# Shaping a nanobody interface against an EthD family reductase

The site considered here poses a mixed chemical problem. Its helices present arginine, lysine and aspartate side chains right beside a nonpolar patch of methionine, leucine, isoleucine and phenylalanine. A binder must cover that patch without leaving the neighbouring charges short of partners. The target is an EthD family reductase from Chloroflexota, possibly a single domain of it, and the binder is a nanobody. Every structure and verdict below reflects how a computer model sees the interface, and none comes from an experiment.

Target sequence: MHKLIILIGEAAERAEFHAQWPRFLRRAEQMPGLLREASVQVEARLYGPWDVRMIHELYFESRQALDAAMRSLVGKTAGATLQDITGGRFTLLIAEHAEDDMENIRQHRAREDEDEDA

Starting nanobody: QVKLQQSGGGLVQPGGSLRLSCAASESVFRMSDLGWYRQAPGNQRELVATIYFTGSINYADSVKGRFTISRDNAKNTVYLQMNNLEPGDTAVYYCNLELFFTDDDDTNYWGQGTQVTVSS

Structure prediction before any mutation:
């Protein structure tokens, strides 16, 4: 699974940004192949120099699906909206995403115990 | 308006190398898909290479392993390094810029063209 990560700093605290953010969301949610999205409001920076106030994530099945979504008319329009409402002050990251739930983790532990005895 | 100024090209012997350059007039370059196309006399314009905003690169099969596309966002310039040139590479080469972030359908810009001639 691959995702587009949007990092927004100081701009995310402006009233104009909050008023315009739903405009971006409506466009981004129409991107082809979008599987899931997540919004993260940063409450505190405990350490480090990076000033990140908000994180938004868009999930796709593969890198190819992510690339195709970004090249689509909807994806280009969502990007133009993001540039407009942030004044170009944002960071885009492409990342591979992997996660497990507790049930998968418990099954993995059981297999390791069996291999140790074998 | 994005304007593209090409440079490089010329006459070269088979097996030789050339580097083509294409400079954009505006800072939107870093937020664009960039490509090289070529057109030989009597043929349609064909894709040679693309470097997408996302960092993905695509090459035509005929140039894989011989040509390298790259971008320098600080100089607003895209390059095509052409190695092991063959007579079949003879064409006019065009750079292309497509704006990535746009509300508009009219987002495609072309350079003026640069002649590459590989004489056997």
């Amino acid at each position: 699974m691959h995702k587009l990560i949007i990092l927004i700093g100081e701009a995310a605290e402006r009233a104009e940004f909050h008023a315009q953010w739903p405009r971006f969301l409506r466009r981004a949610e129409q991107m082809p192949g979008l599987l899931r999205e997540a919004s993260v409001q940063v409450e505190a920076r405990l350490y480090g120099p990076w000033d990140v106030r908000m994180i938004h994530e868009l999930y796709f099945e593969s890198r190819q699906a992510l690339d195709a979504a970004m090249r689509s008319l909807v994806g280009k329009t969502a990007g133009a909206t993001l540039q407009d409402i942030t004044g170009g002050r944002f960071t885009l990251l492409i990342a591979e995403h992997a996660e497990d739930d507790m049930e998968n983790i418990r099954q993995h532990r059981a297999r390791e115990d069996e291999d140790e005895d074998a | 308006q994005v304007k593209l100024q090409q440079s490089g090209g010329g006459l070269v012997q088979p097996g030789g190398s050339l580097r083509l350059s294409c400079a954009a007039s505006e800072s939107v370059f870093r937020m664009s898909d960039l490509g090289w196309y070529r057109q030989a006399p009597g043929n349609q314009r064909e894709l040679v290479a693309t470097i997408y905003f996302t960092g993905s690169i695509n090459y035509a099969d005929s140039v894989k392993g011989r040509f390298t596309i790259s971008r320098d966002n600080a100089k607003n310039t895209v390059y095509l390094q052409m190695n092991n040139l063959e007579p079949g590479d003879t064409a006019v080469y065009y750079c292309n810029l497509e704006l990535f972030f746009t509300d508009d359908d009219d987002t495609n810009y072309w350079g003026q063209g640069t002649q590459v001639t590989v004489s056997s």

Residues are numbered sequentially along each chain, without an antibody numbering scheme. All swaps are in the nanobody. Each round modifies the template, meaning the best design so far, and is judged against it.

## 1. T54K/D103E

With T54K/D103E, the modelled interface deteriorates. In the starting design, Thr54 of CDR2 hydrogen-bonds to the target's Asp67, makes a backbone hydrogen bond to Arg63, and rests against Met70 and Ile94. Asp103 of CDR3 only grazes the target's Thr77 and Ala80. The variant has no reliable placement. A long, positive lysine may fit poorly beside Arg63, although the swaps are not tested separately. Neither is kept.

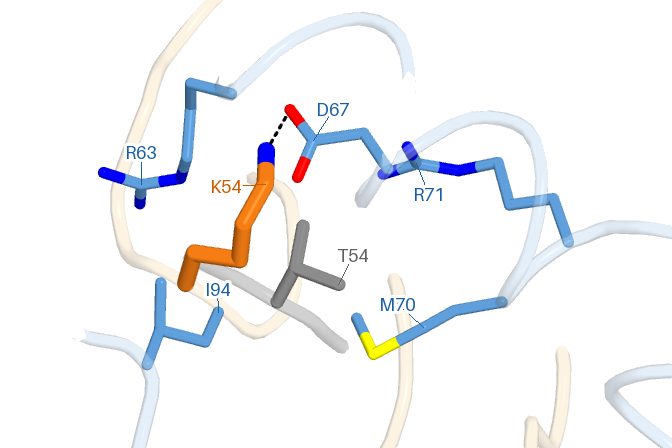
The T54K swap near Arg63, Asp67, Met70 and Ile94, with the old side chain in gray, the new one in orange and target residues in blue. The close-ups each come from a single predicted structure, whose polar contacts are dashed; some don't hold up in repeat predictions, and the text doesn't count them.

## 2. Y52F/F53R

The modelled interface also deteriorates under Y52F/F53R. These CDR2 positions have different surroundings: Tyr52 lies against the target's Arg71, and Phe53 against its Met70 and Leu92. No dependable pose emerges, and the pair is dropped. Putting arginine's charge on a nonpolar surface seems costlier than removing a hydroxyl, but this is an inference.

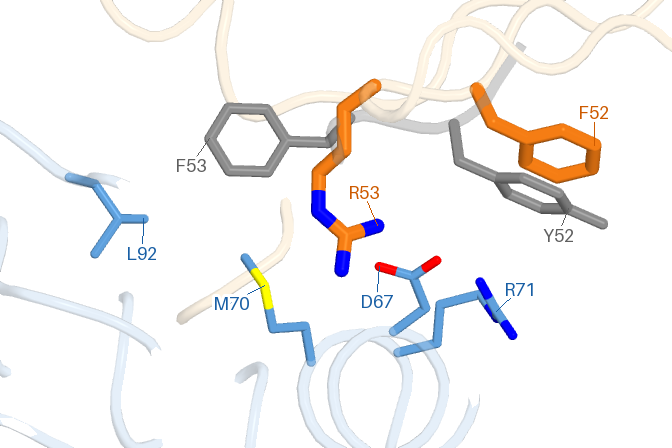
Y52F and F53R beside the target's Asp67, Met70, Arg71 and Leu92.

## 3. M31F/F100L

M31F/F100L improves the modelled interface. In CDR1, Met31 rested on the target's Gln83, which Phe31 only brushes. In CDR3, Phe100 lay against the target's Met70 and Arg71, whereas Leu100 meets Lys76. The nanobody's Glu98, already salt-bridged to that lysine, now also nestles against it. The smaller leucine may let the loop settle along the lysine's hydrocarbon stem, though neither swap can be credited alone. Both enter the template.

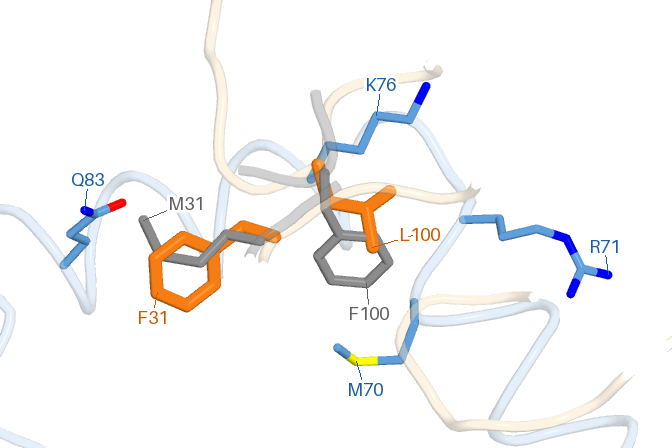
M31F and F100L with the target's Met70, Arg71, Lys76 and Gln83.

## 4. L99F/F101Y

After L99F/F101Y, the modelled interface deteriorates sharply. In the template's CDR3, Leu99 hardly reaches the target's Lys76, while Phe101 sits against Met70, Gly79 and Phe90. Tyrosine would bring a hydroxyl into that nonpolar recess, and a ring at position 99 could disturb the loop. The variant's pose is too uncertain to distinguish these explanations, and the template stands.

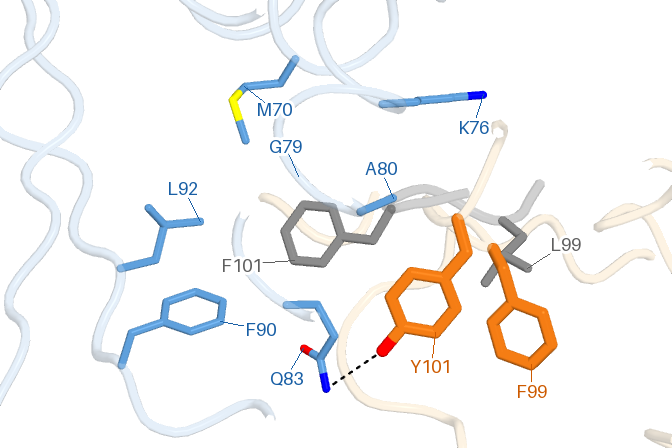
L99F and F101Y near the target's Met70, Lys76, Gly79 and Phe90.

## 5. F31Y/F101Y

Pairing the swaps F31Y/F101Y produces a large deterioration in the modelled interface. Each adds a hydroxyl, and the variant cannot be placed with confidence. Phe31 has only marginal contact with the target's Gln83, so suspicion falls more on position 101, which this round shares with the previous one. Both swaps are discarded.

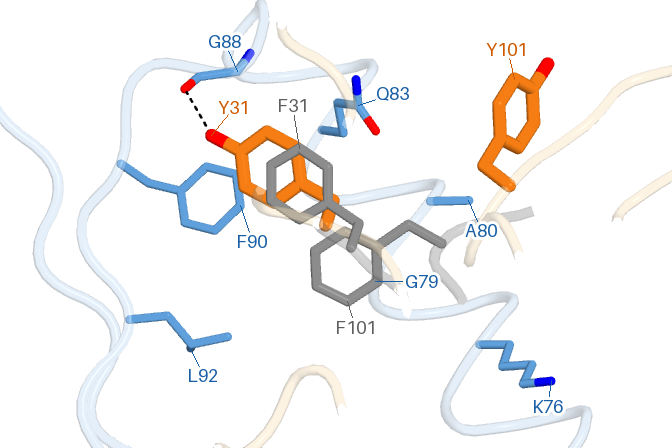
F31Y and F101Y alongside the target's Gly79, Gln83, Phe90 and Leu92.

## 6. F101E

F101E alone makes the modelled interface deteriorate severely. No credible pose remains, and this time the loss belongs to one position. Glutamate removes the ring that covered the target's Met70, Gly79 and Phe90, and offers a carboxylate that would probably be costly to shield from water there. Phe101 stays.

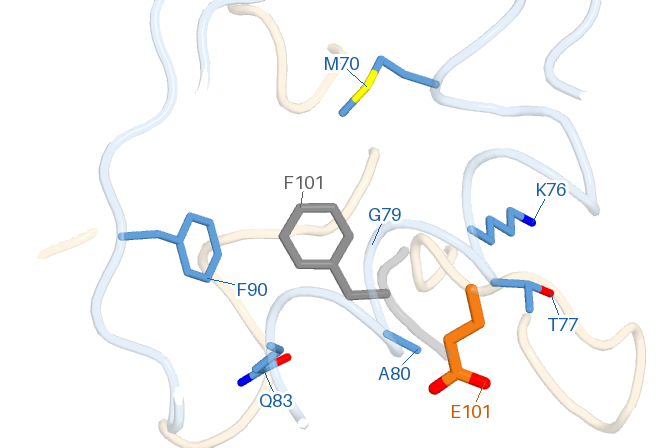
F101E laid onto the earlier design's pose, near the target's Met70, Lys76, Gly79 and Phe90.

## 7. S56F/D103S

A steep deterioration of the modelled interface follows S56F/D103S. The template's Ser56, in CDR2, hydrogen-bonds to the target's Arg63 and Asp67, while Asp103 skims Arg27, Thr77 and Ala80. Phenylalanine's bulky side chain cannot make such bonds, and serine at 103 removes a negative charge near an arginine. Either could explain why the variant finds no settled position. It is not retained.

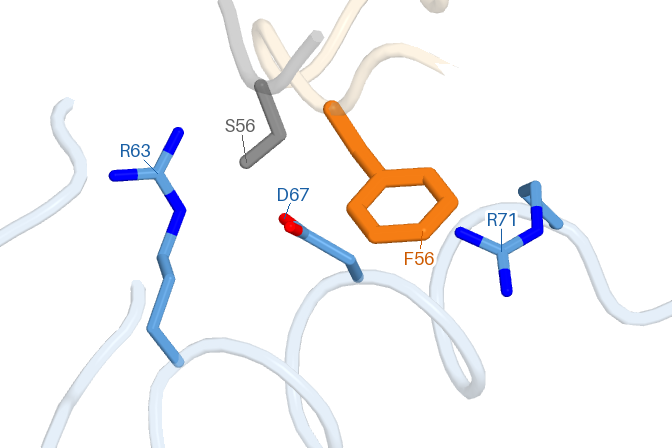
S56F next to the target's Arg63, Asp67 and Arg71.

## 8. F101V

With F101V, the modelled interface deteriorates greatly. Valine is nonpolar, yet the nanobody again lacks a trustworthy pose. Its short, branched side chain presumably cannot span the target's Met70, Gly79 and Phe90 as the ring does. Hydrophobicity alone therefore seems insufficient here, and the template is unchanged.

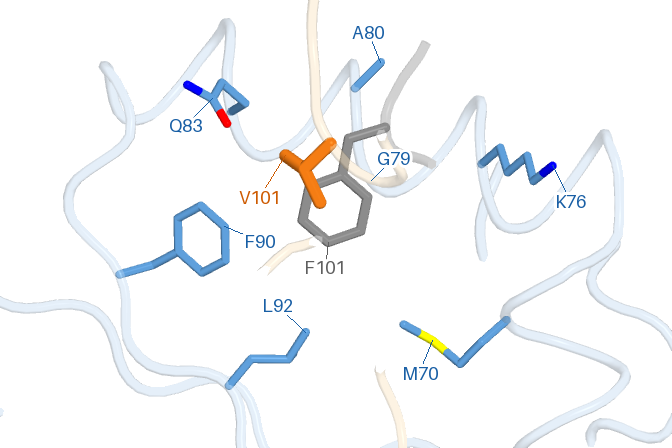
F101V facing the target's Met70, Gly79, Phe90 and Leu92.

## 9. T54Q/F101Y

The modelled interface deteriorates heavily on making T54Q/F101Y. Glutamine can form hydrogen bonds, but it may be too long to reproduce Thr54's fit against the target's Asp67 and Ile94. Since F101Y is also present and the resulting pose is unreliable, this round says little about glutamine itself. The pair is set aside.

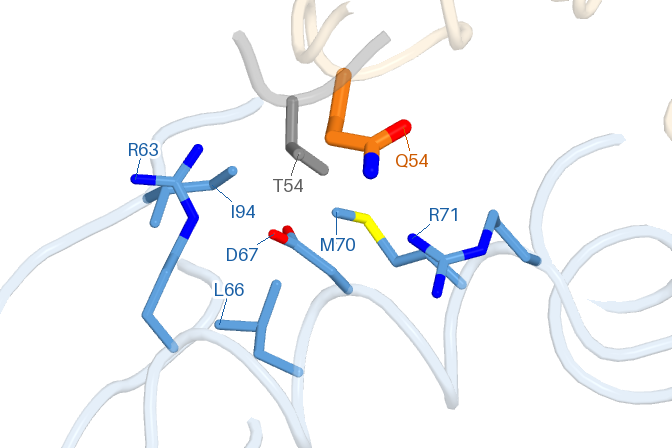
T54Q among the target's Arg63, Asp67, Met70 and Ile94.

## 10. F31W/T102D

F31W/T102D brings a major deterioration in the modelled interface. Tryptophan enlarges a residue at the fringe of the site, by the target's Gln83. Thr102 in CDR3 shares a backbone-to-backbone hydrogen bond with the target's Lys76, which aspartate could in principle preserve. The contacts thus do not explain why no firm pose is found. Neither swap goes forward.

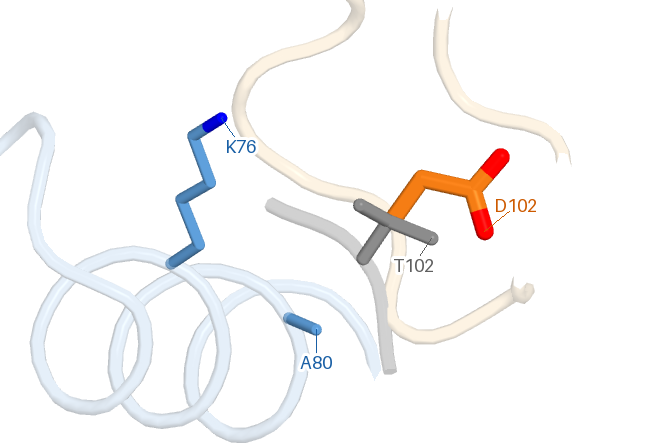
T102D close to the target's Lys76 and Ala80.

## 11. Y52L

Y52L improves the modelled interface greatly. Tyr52 leaned on the target's Arg71, whereas Leu52 lies against Asp67, and the nanobody's Leu100 gains contact with Arg71. A plausible reading is that removing the bulky ring makes room for CDR2 and CDR3 to fit more closely around this helix. Leucine has no charge to offer Asp67, so the benefit is probably one of shape. The variant becomes the template.

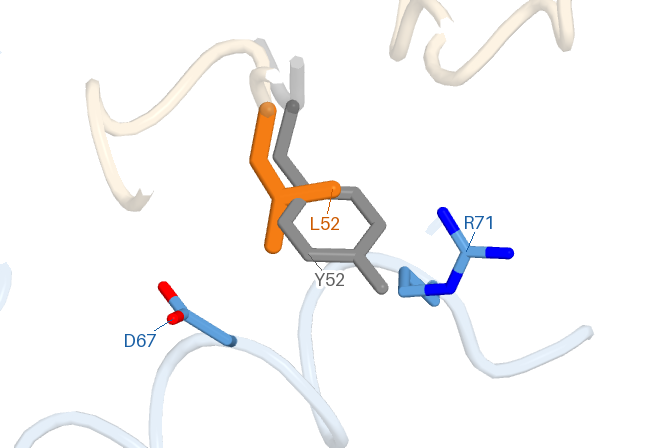
Y52L beside the target's Asp67 and Arg71.

## 12. D33Y

Under D33Y, the modelled interface deteriorates. In the template, Asp33 of CDR1 forms a salt bridge with the target's Arg71. Tyr33 still touches that arginine and hydrogen-bonds to it, and the nanobody's Phe31 gains contact with the target's Gln83 and Phe90. These additions apparently fail to compensate for the lost charge pairing, so Asp33 is kept.

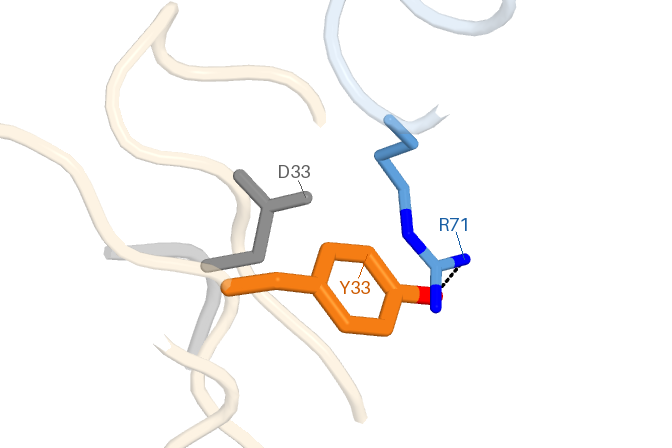
D33Y with the target's Arg71.

## 13. L100T/F101Y

Introducing L100T/F101Y causes the modelled interface to deteriorate sharply. The template's Leu100 lies along the target's Arg71 and Lys76, and Phe101 now reaches Leu92 as well as Met70, Gly79 and Phe90. Both swaps add polarity to these contacts, and threonine also shortens the reach. Their effects cannot be separated, the pose is uncertain, and both are rejected.

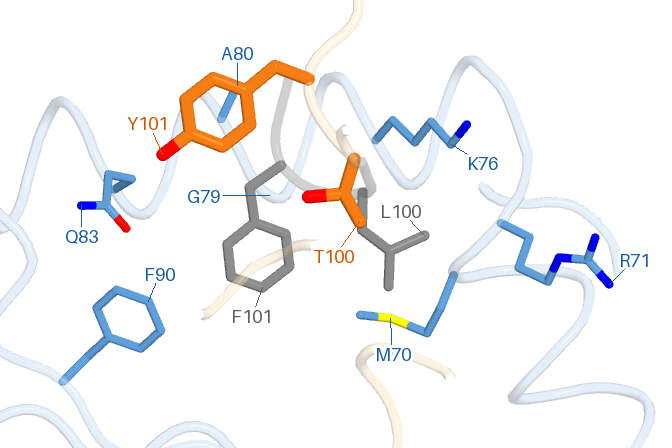
L100T and F101Y near the target's Met70, Arg71, Lys76 and Phe90.

## 14. T54H/T102Q

For T54H/T102Q, the deterioration of the modelled interface is large. Histidine may crowd the space where Thr54 meets the target's Arg63, Asp67 and Ile94, while glutamine might alter the backbone that bonds to Lys76. With no convincing pose, both ideas remain conjecture. The template keeps its threonines.

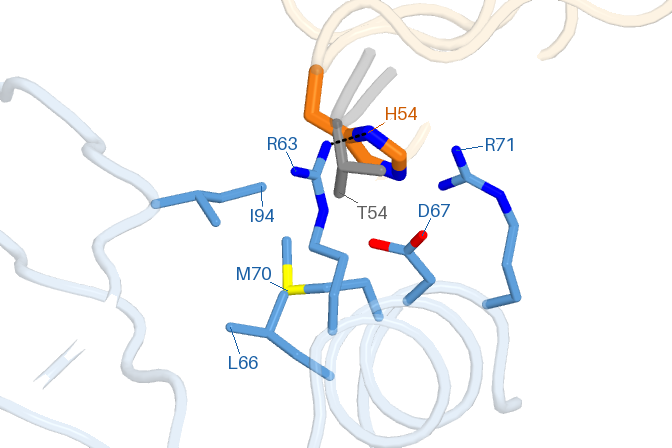
T54H surrounded by the target's Arg63, Asp67, Met70 and Ile94.

## 15. L100P/F101L

The modelled interface deteriorates severely with L100P/F101L. Proline restricts the CDR3 backbone and removes the leucine that lay against the target's Arg71 and Lys76. Leucine at 101 remains nonpolar but lacks the broad face that phenylalanine presents to Met70, Gly79, Phe90 and Leu92. Either change could underlie the loss of a well-defined pose, and neither is adopted.

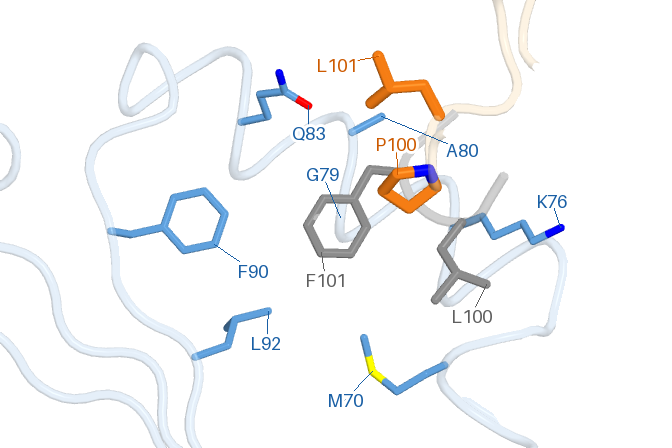
L100P and F101L by the target's Met70, Lys76, Phe90 and Leu92.

## 16. L99K/D103E

With L99K/D103E, the modelled interface improves. Lys99, like the leucine before it, scarcely meets the target's Lys76. Asp103 hydrogen-bonded to the target's Thr77, whereas the longer Glu103 rests against it and forms a salt bridge with Arg27. That bridge is the likelier source of the gain, although no variant isolates it. D103E also appeared in round 1, which suggests that T54K or the different template accounts for that earlier loss. Both swaps are carried forward.

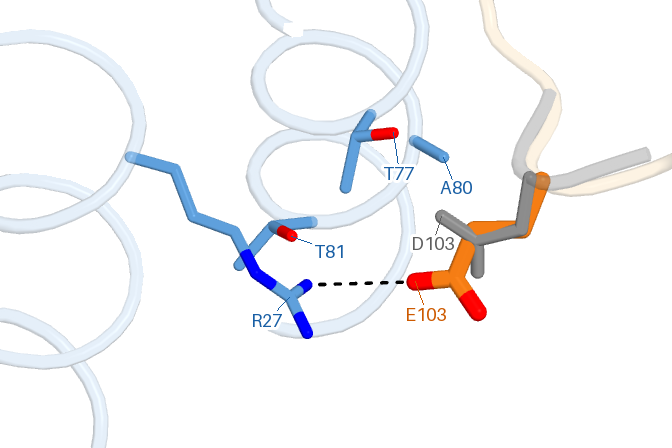
D103E with the target's Arg27, Thr77, Ala80 and Thr81.

## The resulting design

The best design overall is that of round 16, which carries M31F/Y52L/L99K/F100L/D103E. Its modelled interface is confidently predicted and greatly improved over the start.

Final nanobody: QVKLQQSGGGLVQPGGSLRLSCAASESVFRFSDLGWYRQAPGNQRELVATILFTGSINYADSVKGRFTISRDNAKNTVYLQMNNLEPGDTAVYYCNLEKLFTEDDDTNYWGQGTQVTVSS

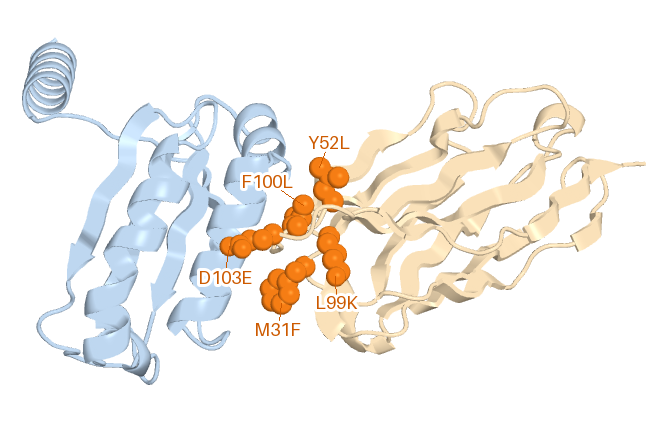
The final complex, with the target in pale blue, the nanobody in pale orange and side chains that differ from the start as orange spheres.

## What this target wants from a binder

The predictions favor phenylalanines over the nonpolar patch: Phe101 against the target's Met70, Gly79, Phe90 and Leu92, and Phe53 against Met70 and Leu92. Position 101 has the firmest evidence, since glutamate and valine each cause a large loss alone. Tyrosine and leucine there, and arginine at 53, also fare poorly, though only in paired swaps.

Around this core, the predictions favor acidic side chains facing the target's positive charges. Asp33 pairs with Arg71, Glu98 with Arg71 and Lys76, and Glu103 with Arg27. Small hydroxyl-bearing residues suit the area around the target's Asp67, where Thr54 and Ser56 form hydrogen bonds. The nanobody's Thr102 backbone and Thr107 provide further hydrogen bonds to the target's Lys76.

Beside the target's Asp67 and Arg71, leucine is clearly favored over tyrosine at position 52 and, less certainly, over phenylalanine at 100. The changes to avoid, on these predictions, are shrinking or adding polarity to Phe101, trading the Asp33 salt bridge for neutral contact, and probably enlarging Thr54 or Ser56.